User: The target is an RsmD family RNA methyltransferase from Mageeibacillus indolicus.
Target sequence: MPRVISGMARSIQLVCPKGRTTRPSADKTKEGIFNVLQARLSFAGLHVLDLFAGSGQLAIEALSRGAARATLVDRSNEARQAQIINLQKTHLTELADIYTTSVAGFLNQAAVRSEKFDLILMDPPYADLATFWQKNAAVLSSILSPGGILAVEGGKETELDKVVTDLQLFKHCHYGSAMVVFYMKNIIST
Starting nanobody, numbered sequentially along the chain: QVQLQESGGGLVQAGGSLRLSCAASERTDDIVDMGWFRQGPGKEREFAAAIRWNNGYKYYADSVKGRFTISRDNDKNTVYLQMNSLKPDDTAVYYCAAARYLIKLNPSNKEYYQYWGQGTQVTVSS

Folding the sequences together gives this model.
């Protein structure tokens, strides 16, 4: 059972989408992600984008630690149901926007609207990561605020580009069978 | 580069109100936060209020909560500071500030901001 690790919703247990199971290292991976983020950003005021959100546990952790707003994107109705329950349990519903749509479709609309997110978290199916990244990394860069962070979870053998447009890889970490790659959007360009 | 132009300062009696404006020269999608700082006589520049441009989240110094309201108009690239129930201690030069990128600092910290206006004088008489 995933649970909120820190912040105002600490220790609340979260439900998983029907037909999904929690990975054994999920809480360890989440703690590791947020240790890296906490060293680099102040959570107050952040607008967070949680792609392939599932239960919403990453968005909820960010909100619990003080983020101002979160957008959750997952095409699955089962994910939507879990997100609604979990936002209610944590009393964070009013800080979140839920989109039950494809991630690629959401990204295209966000880019057309020139939307900006300060922190982007994504946990796609590991088998799909390489293809998704190849098609969408530039769009992810375009919707990330300057100085913002993109965190990408993948399997233990994940290898992604060190530089894509304005994204610069600054850290990768192993958490059991998961690897998380962190990018920062360049502050000074051209 | 971002240029910031403040307006709306002046002389007001205690208990009165003023509304400050700050217009930015560039599109607001290149700005992460805008804020107001003030510097009273013999004091260091101190934080008053700030707003996160992409979601409207607001920050206030304890000394102004409930009396000052920050707001934005995205169409005009402008931030406002509505100052009510003014006190003589609010007398200061008020500076508009803009941050164009996130760093590990709170928007209440003056070092978070890369661009500053020239300031507008607010004087509150007793």
């Amino acid at each position: 059972m995933p649970r909120v690790i820190s912040g105002m919703a600490r220790s609340i247990q979260l439900v998983c989408p029907k037909g999904r199971t929690t990975r054994p290292s999920a809480d360890k991976t989440k703690e590791g992600i947020f240790n890296v983020l906490q060293a680099r950003l102040s959570f107050a005021g952040l607008h967070v984008l949680d792609l392939f959100a599932g239960s919403g546990q990453l968005a909820i952790e960010a909100l619990s630690r003080g983020a101002a707003r979160a957008t959750l994107v997952d095409r699955s109705n089962e994910a939507r149901q879990a997100q609604i329950i979990n936002l209610q349990k944590t009393h964070l519903t009013e800080l979140a926007d839920i989109y039950t749509t494809s991630v690629a479709g959401f990204l295209n609309q966000a880019a057309v609207r020139s939307e900006k997110f300060d922190l982007i978290l994504m946990d796609p199916p590991y088998a799909d990561l390489a293809t998704f990244w190849q098609k969408n990394a530039a769009v992810l860069s375009s919707i990330l605020s300057p100085g913002g962070i993109l965190a990408v979870e993948g399997g233990k053998e994940t290898e992604l580009d060190k530089v894509v447009t304005d994204l610069q890889l600054f850290k990768h970490c192993h958490y059991g069978s998961a690897m998380v790659v962190f990018y920062m959007k360049n502050i000074i360009s051209t | 580069q971002v240029q910031l132009q403040e307006s709306g300062g002046g002389l007001v009696q205690a208990g009165g109100s003023l509304r400050l404006s700050c217009a930015a020269s560039e599109r607001t999608d290149d700005i992460v936060d805008m804020g107001w700082f003030r510097q009273g006589p013999g004091k260091e520049r101190e934080f008053a209020a700030a707003i996160r441009w992409n979601n409207g989240y607001k920050y206030y110094a304890d000394s102004v909560k409930g009396r000052f309201t920050i707001s934005r108009d995205n169409d005009k690239n402008t931030v406002y500071l509505q100052m009510n129930s003014l006190k003589p201690d609010d007398t200061a030069v008020y500076y508009c500030a803009a941050a164009r990128y996130l760093i590990k600092l709170n928007p209440s910290n003056k070092e978070y901001y890369q661009y500053w206006g020239q300031g507008t004088q607010v004087t509150v008489s007793s």

Expert: Every structure and effect described here comes from computation, not measurement.

User: Should the R52L variant bind worse than the starting design?

Expert: Yes, it is predicted to bind far worse. The binder's Arg52, in CDR2, forms a salt bridge with target Asp118 and rests against Gly45, hydrogen-bonding to its backbone. Leucine offers neither charge nor a side-chain donor, and no reliable complex emerges.

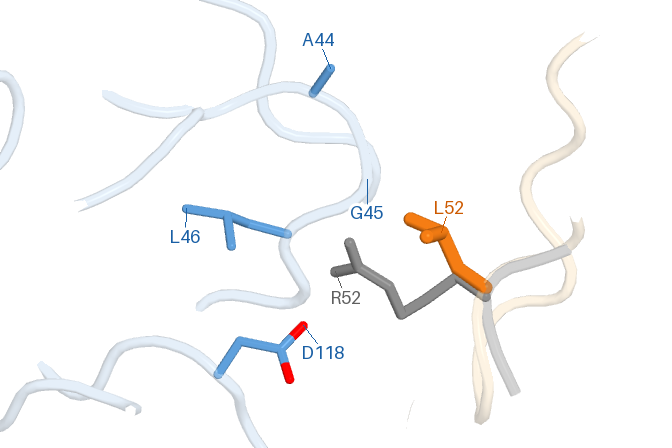
R52L overlaid on the earlier pose near Gly45 and Asp118, with the old side chain gray, the new one orange and target residues blue. In every panel, a dashed line is a polar contact in that particular model; the discussion ignores those that don't recur across predictions.

User: Does Y57K make it a weaker binder?

Expert: Yes, much weaker in the prediction. Tyr57 in CDR2 lies against the target's Gly45 and Ala68. Such small residues probably suit a flat ring better than a flexible, charged lysine, though the variant's placement is too uncertain to confirm this.

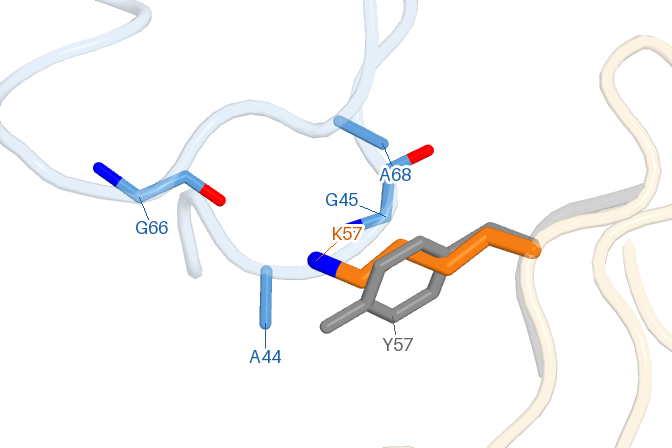
Y57K overlaid on the earlier pose near target Gly45 and Ala68.

User: Does R52N compromise recognition of the target?

Expert: Yes, predicted recognition is severely compromised. Asparagine can donate hydrogen bonds, but it is short and neutral, so it cannot reproduce arginine's salt bridge to target Asp118. The binder has no dependable position.

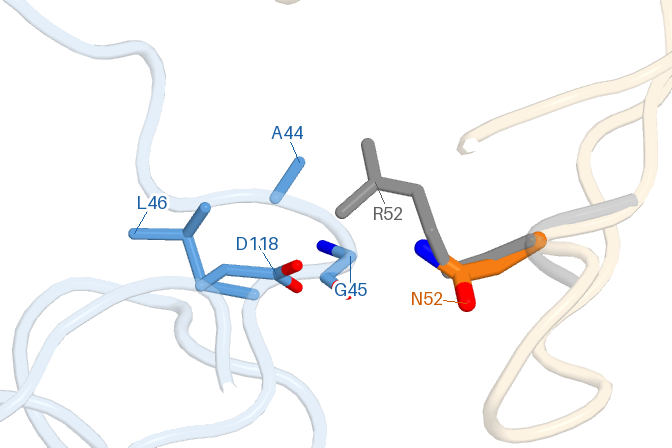
R52N overlaid on the earlier pose near target Gly45 and Asp118.

User: Assume R52S is introduced. Is binding predicted to drop?

Expert: Yes, it is predicted to drop sharply, with no convincing binding mode. Serine is probably too small to span target Gly45 and Asp118 as arginine does.

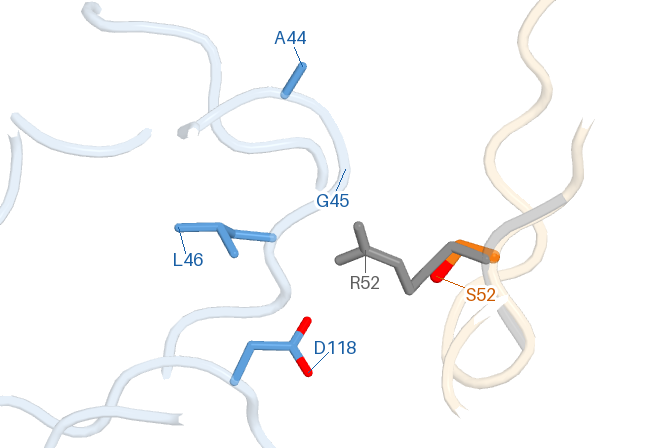
R52S overlaid on the earlier pose near target Gly45 and Asp118.

User: Does R52M compromise binding relative to the starting design?

Expert: Yes, predicted binding suffers greatly, and the complex is again uncertain. Methionine keeps much of arginine's length without its charged tip. Together, these substitutions suggest that target Asp118 and the Gly45 backbone need a partner with both reach and a positive, hydrogen-bonding group.

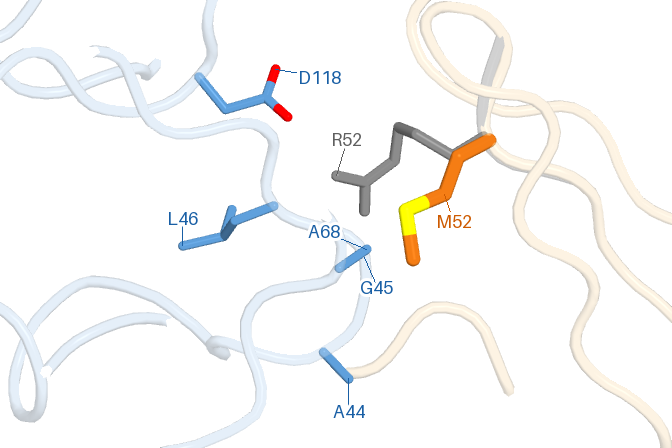
R52M overlaid on the earlier pose near target Gly45 and Asp118.

User: Should the Y59M variant bind worse than the starting design?

Expert: No, it is predicted to bind far better and becomes the working design. Tyr59 in CDR2 hydrogen-bonds to the backbone of target Ala44, whereas Met59 makes no consistent contact. Meanwhile, Lys104 in CDR3 gains contact with target Ala39 and a backbone-to-backbone hydrogen bond with Arg40. Removing tyrosine may let the binder settle better against that helix.

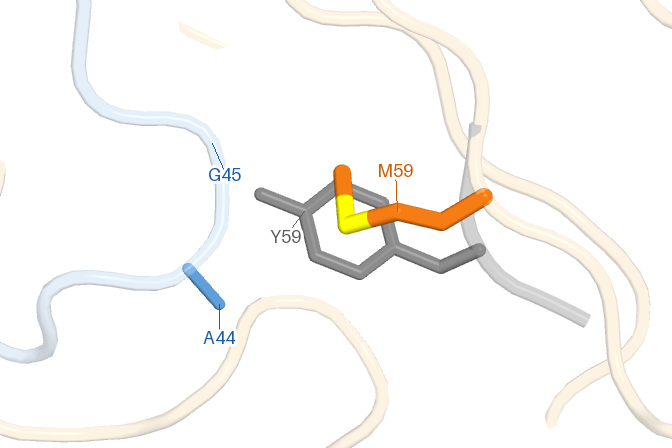
Y59M near target Ala44 and Gly45.

User: Does N55R+I103T+P107K make it a weaker binder?

Expert: Yes, it is predicted to be weaker, so it is set aside. In CDR2, Arg55 keeps asparagine's contact with target His47 and adds a salt bridge to Glu115. In CDR3, Lys107 hydrogen-bonds to the backbone of target Ala44, which proline only grazes, and Thr103 stays as peripheral as isoleucine.

However, the binder loses Arg52's packing against Gly45, Asn54's bond to Asp118 and Lys104's bond to the Gln38 backbone. These losses may outweigh the gains, but no single substitution can be blamed.

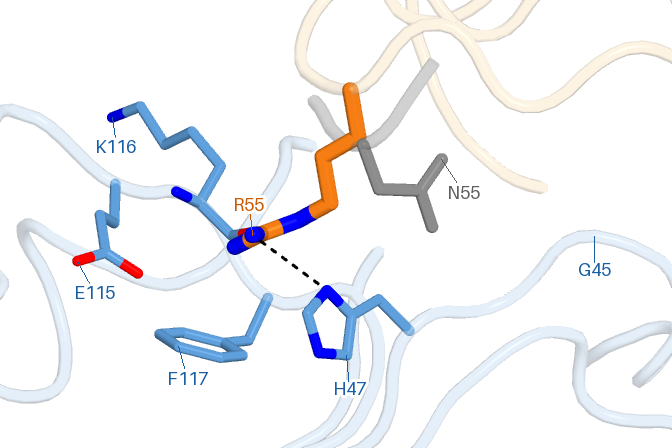
N55R near target His47 and Glu115.

User: Does Y57N+Y101K+L102R compromise recognition?

Expert: Yes, predicted recognition falls steeply, leaving no trustworthy pose. Besides removing the Tyr57 ring, this variant puts charges at two hydrophobic CDR3 contacts: Tyr101 lies against target Pro146 and Ile187, and Leu102 against Leu41, Asp118 and Gly147. Burying charge there is plausibly costly, though the three effects cannot be separated.

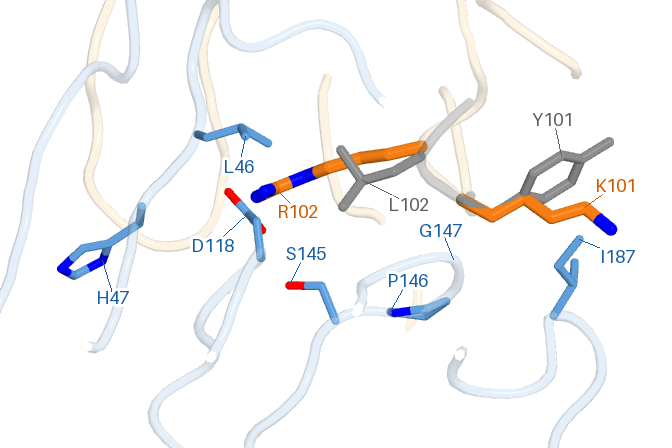
L102R and Y101K overlaid on the earlier pose near target Asp118, Pro146, Gly147 and Ile187.

User: Assume D29F+M59Y+K104L is introduced. Is binding predicted to drop?

Expert: Yes, a large drop is predicted. In CDR1, Asp29 only brushes target Lys116, and Phe29 finds no lasting partner. Tyr59 regains its bond to target Ala44. Leu104 still touches target Arg40 and Leu41, but lacks lysine's Ala39 contact and the hydrogen bonds to Gln38 and Arg40. Since this also reverses the favorable Y59M, the cost of K104L itself is unknown.

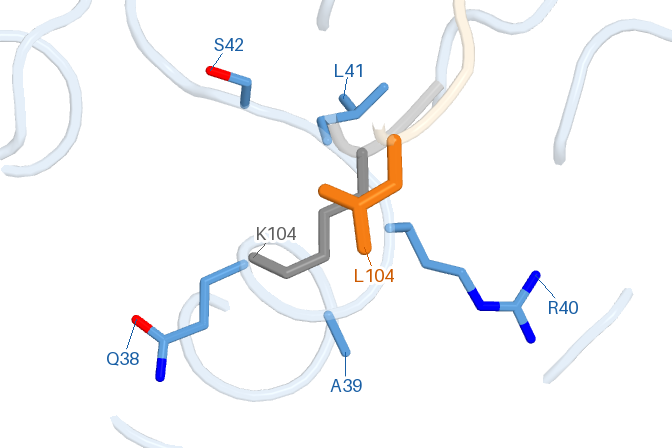
K104L near target Gln38, Ala39, Arg40 and Leu41.

User: Does N106I compromise binding relative to the working design?

Expert: Yes, predicted binding is worse. Asn106 in CDR3 only skims target Ser42 and Ala44, and isoleucine skims just Ser42. The binder's Lys104 also loses its backbone bond to target Arg40, so asparagine may matter by shaping the loop.

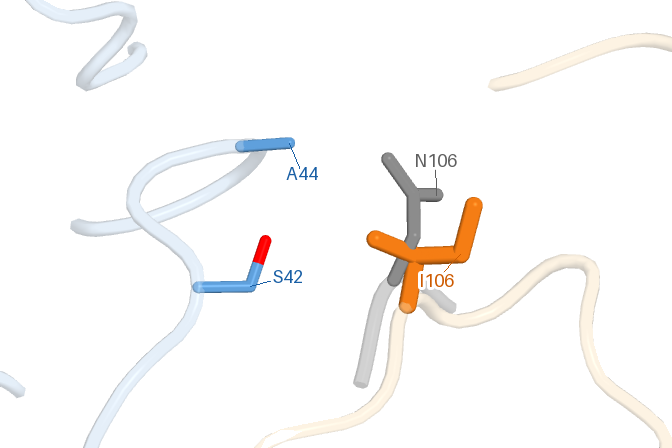
N106I near target Ser42 and Ala44.

User: Should the N54Y+N55Q+Y101M variant bind worse than the working design?

Expert: No, it is predicted to bind about the same, and the working design stays. The binder's Asn54 hydrogen-bonds to target Asp118, Ser145 and the Lys116 backbone. Tyr54 merely leans on Lys116, but Gln55 takes over the bonds to Lys116 and Asp118 while still touching His47. Met101 keeps the contact with target Pro146 and trades Ile187 for Gly147.

Binder Val32, Tyr57 and Lys104 also gain contacts with Pro146, His47 and Gln38, respectively. Gains and losses appear to balance, with a neighboring residue supplying the polar bonds.

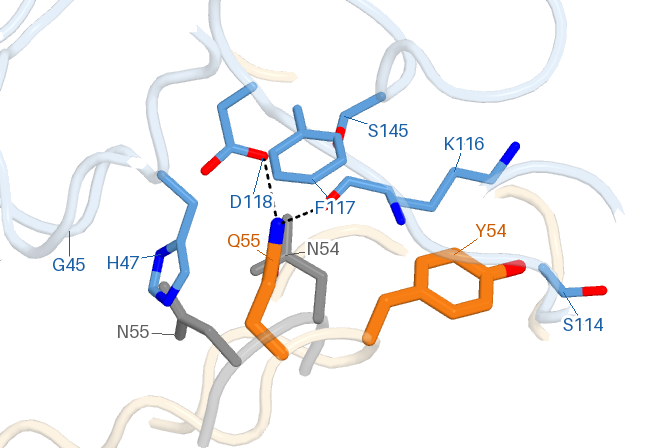
N55Q and N54Y near target His47, Lys116, Asp118 and Ser145.

User: Does N55H make it a weaker binder?

Expert: Not weaker, just about equivalent in the prediction, and it is not carried forward. Like asparagine, His55 sits against target His47, and it adds a hydrogen bond to the Gly45 backbone. That extra bond brings no evident benefit.

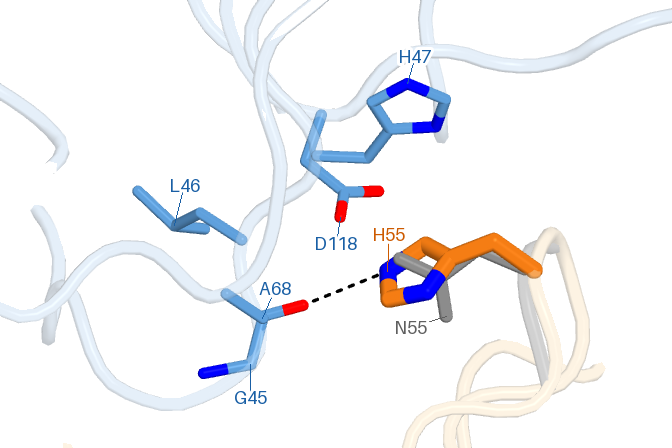
N55H near target Gly45 and His47.

User: Does N106Y compromise recognition?

Expert: Yes, predicted recognition declines. Tyr106 makes fuller contact with target Ser42 than asparagine does, but the binder's Lys104 loses its Ala39 contact and its backbone bond to Arg40. Isoleucine at 106 costs the same bond, suggesting that bulkier, more hydrophobic side chains here disturb CDR3.

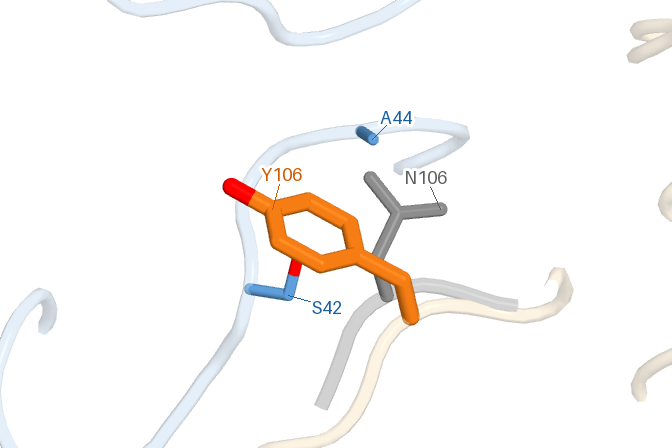
N106Y near target Ser42 and Ala44.

User: Assume D30W+N54D+Y57V is introduced. Is binding predicted to drop?

Expert: Yes, it is predicted to drop heavily, with no credible docked arrangement. Tryptophan adds bulk where CDR1's Asp30 meets target Pro146, and valine removes the ring covering target Gly45 and Ala68. Asp54 replaces a hydrogen-bond donor to target Asp118 with a like charge, which could repel it. Any of these may contribute.

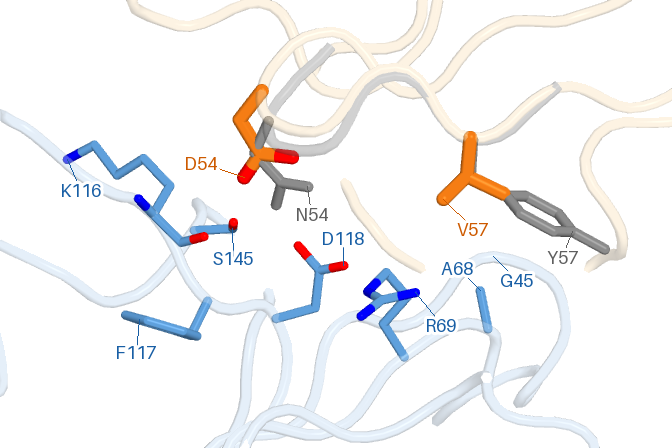
N54D and Y57V overlaid on the earlier pose near target Gly45, Ala68, Lys116 and Asp118.

User: Does I103N compromise binding relative to the working design?

Expert: No, it is a predicted improvement and joins Y59M in the working design. The binder's Ile103 has only glancing contact with target Arg40, Leu41 and Ser42, whereas Asn103 forms a backbone-to-backbone hydrogen bond with Ser42. Because that bond uses the main chain, asparagine probably helps through loop conformation. The gain comes even though Lys104 gives up its bond to target Gln38 and its contacts with Ala39 and Leu41.

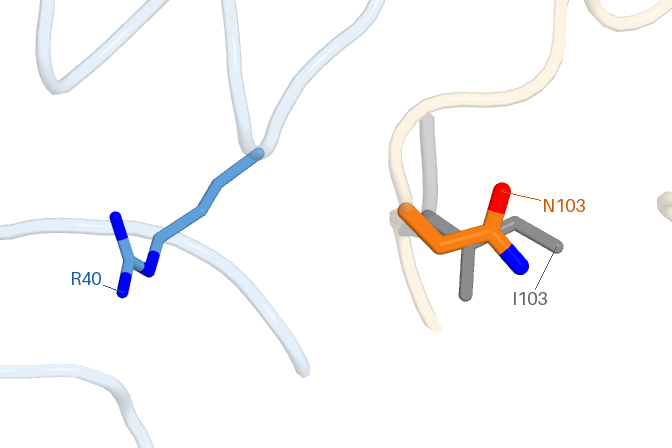
I103N near target Arg40.

User: Should the V32P+N54S+M59W variant bind worse than the working design?

Expert: No, it is predicted to bind better, and all three substitutions are kept. Pro32 in CDR1 preserves valine's contact with target Pro146 and may stiffen the loop. Ser54 lacks asparagine's bonds to target Lys116 and Ser145, but still bonds to Asp118 and touches Lys116. It also meets His47, bonding to it through its own backbone. Trp59 lies against target Gly45, where methionine offers no stable contact.

Elsewhere, binder Trp53 reaches Lys116 and Arg100 reaches Ile187, while Arg52 loses its Gly45 packing and a bond to the Ala44 backbone. Broader coverage may explain the gain, but the credit belongs to the set.

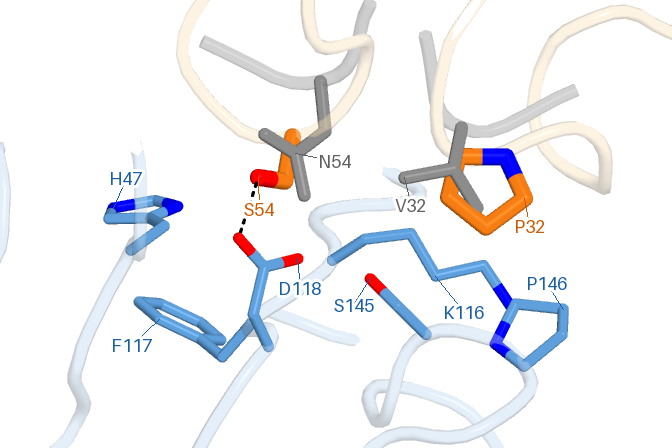
N54S and V32P near target His47, Lys116, Asp118 and Pro146.

User: Which design is best overall, and what does this target want?

Expert: The best carries V32P+N54S+Y59W+I103N relative to the start. It is predicted to bind far better, with a confidently modelled interface.
Final sequence: QVQLQESGGGLVQAGGSLRLSCAASERTDDIPDMGWFRQGPGKEREFAAAIRWSNGYKWYADSVKGRFTISRDNDKNTVYLQMNSLKPDDTAVYYCAAARYLNKLNPSNKEYYQYWGQGTQVTVSS

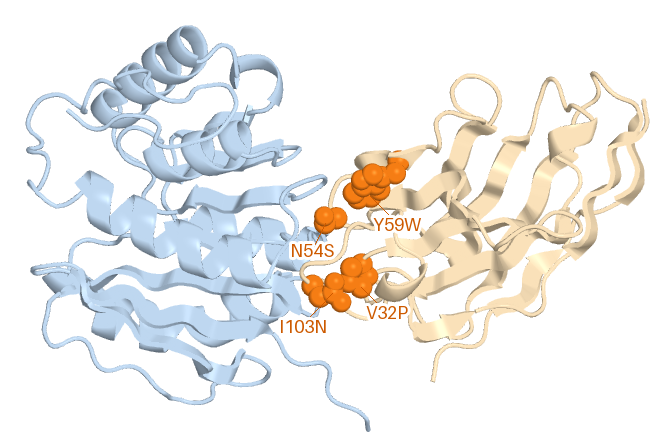
The final complex, with the target pale blue, the binder pale orange and side chains that differ from the start as orange spheres.

In CDR2, the predictions favor arginine at 52, pairing with target Asp118 and the Gly45 backbone, and tyrosine at 57, covering Gly45 and Ala68. They also favor a neutral hydrogen-bond donor at 54 or 55 for Asp118, while 55 tolerates either asparagine or histidine against His47. At 59, methionine is preferred to tyrosine, and tryptophan fits in combination with Pro32 and Ser54.

In CDR3, they favor hydrophobic side chains at 101 and 102 around target Pro146, Gly147 and Ile187. Asparagines at 103 and 106 seem to support a loop in which Asn103 and Lys104 pair their backbones with target Ser42 and Arg40.

The predictions argue against neutral replacements for Arg52, lysine at 57 and bulky hydrophobic residues at 106. Negative charge at 54 and positive charge at 101 or 102 also look unfavorable, though that evidence comes only from combined substitutions that also remove Tyr57.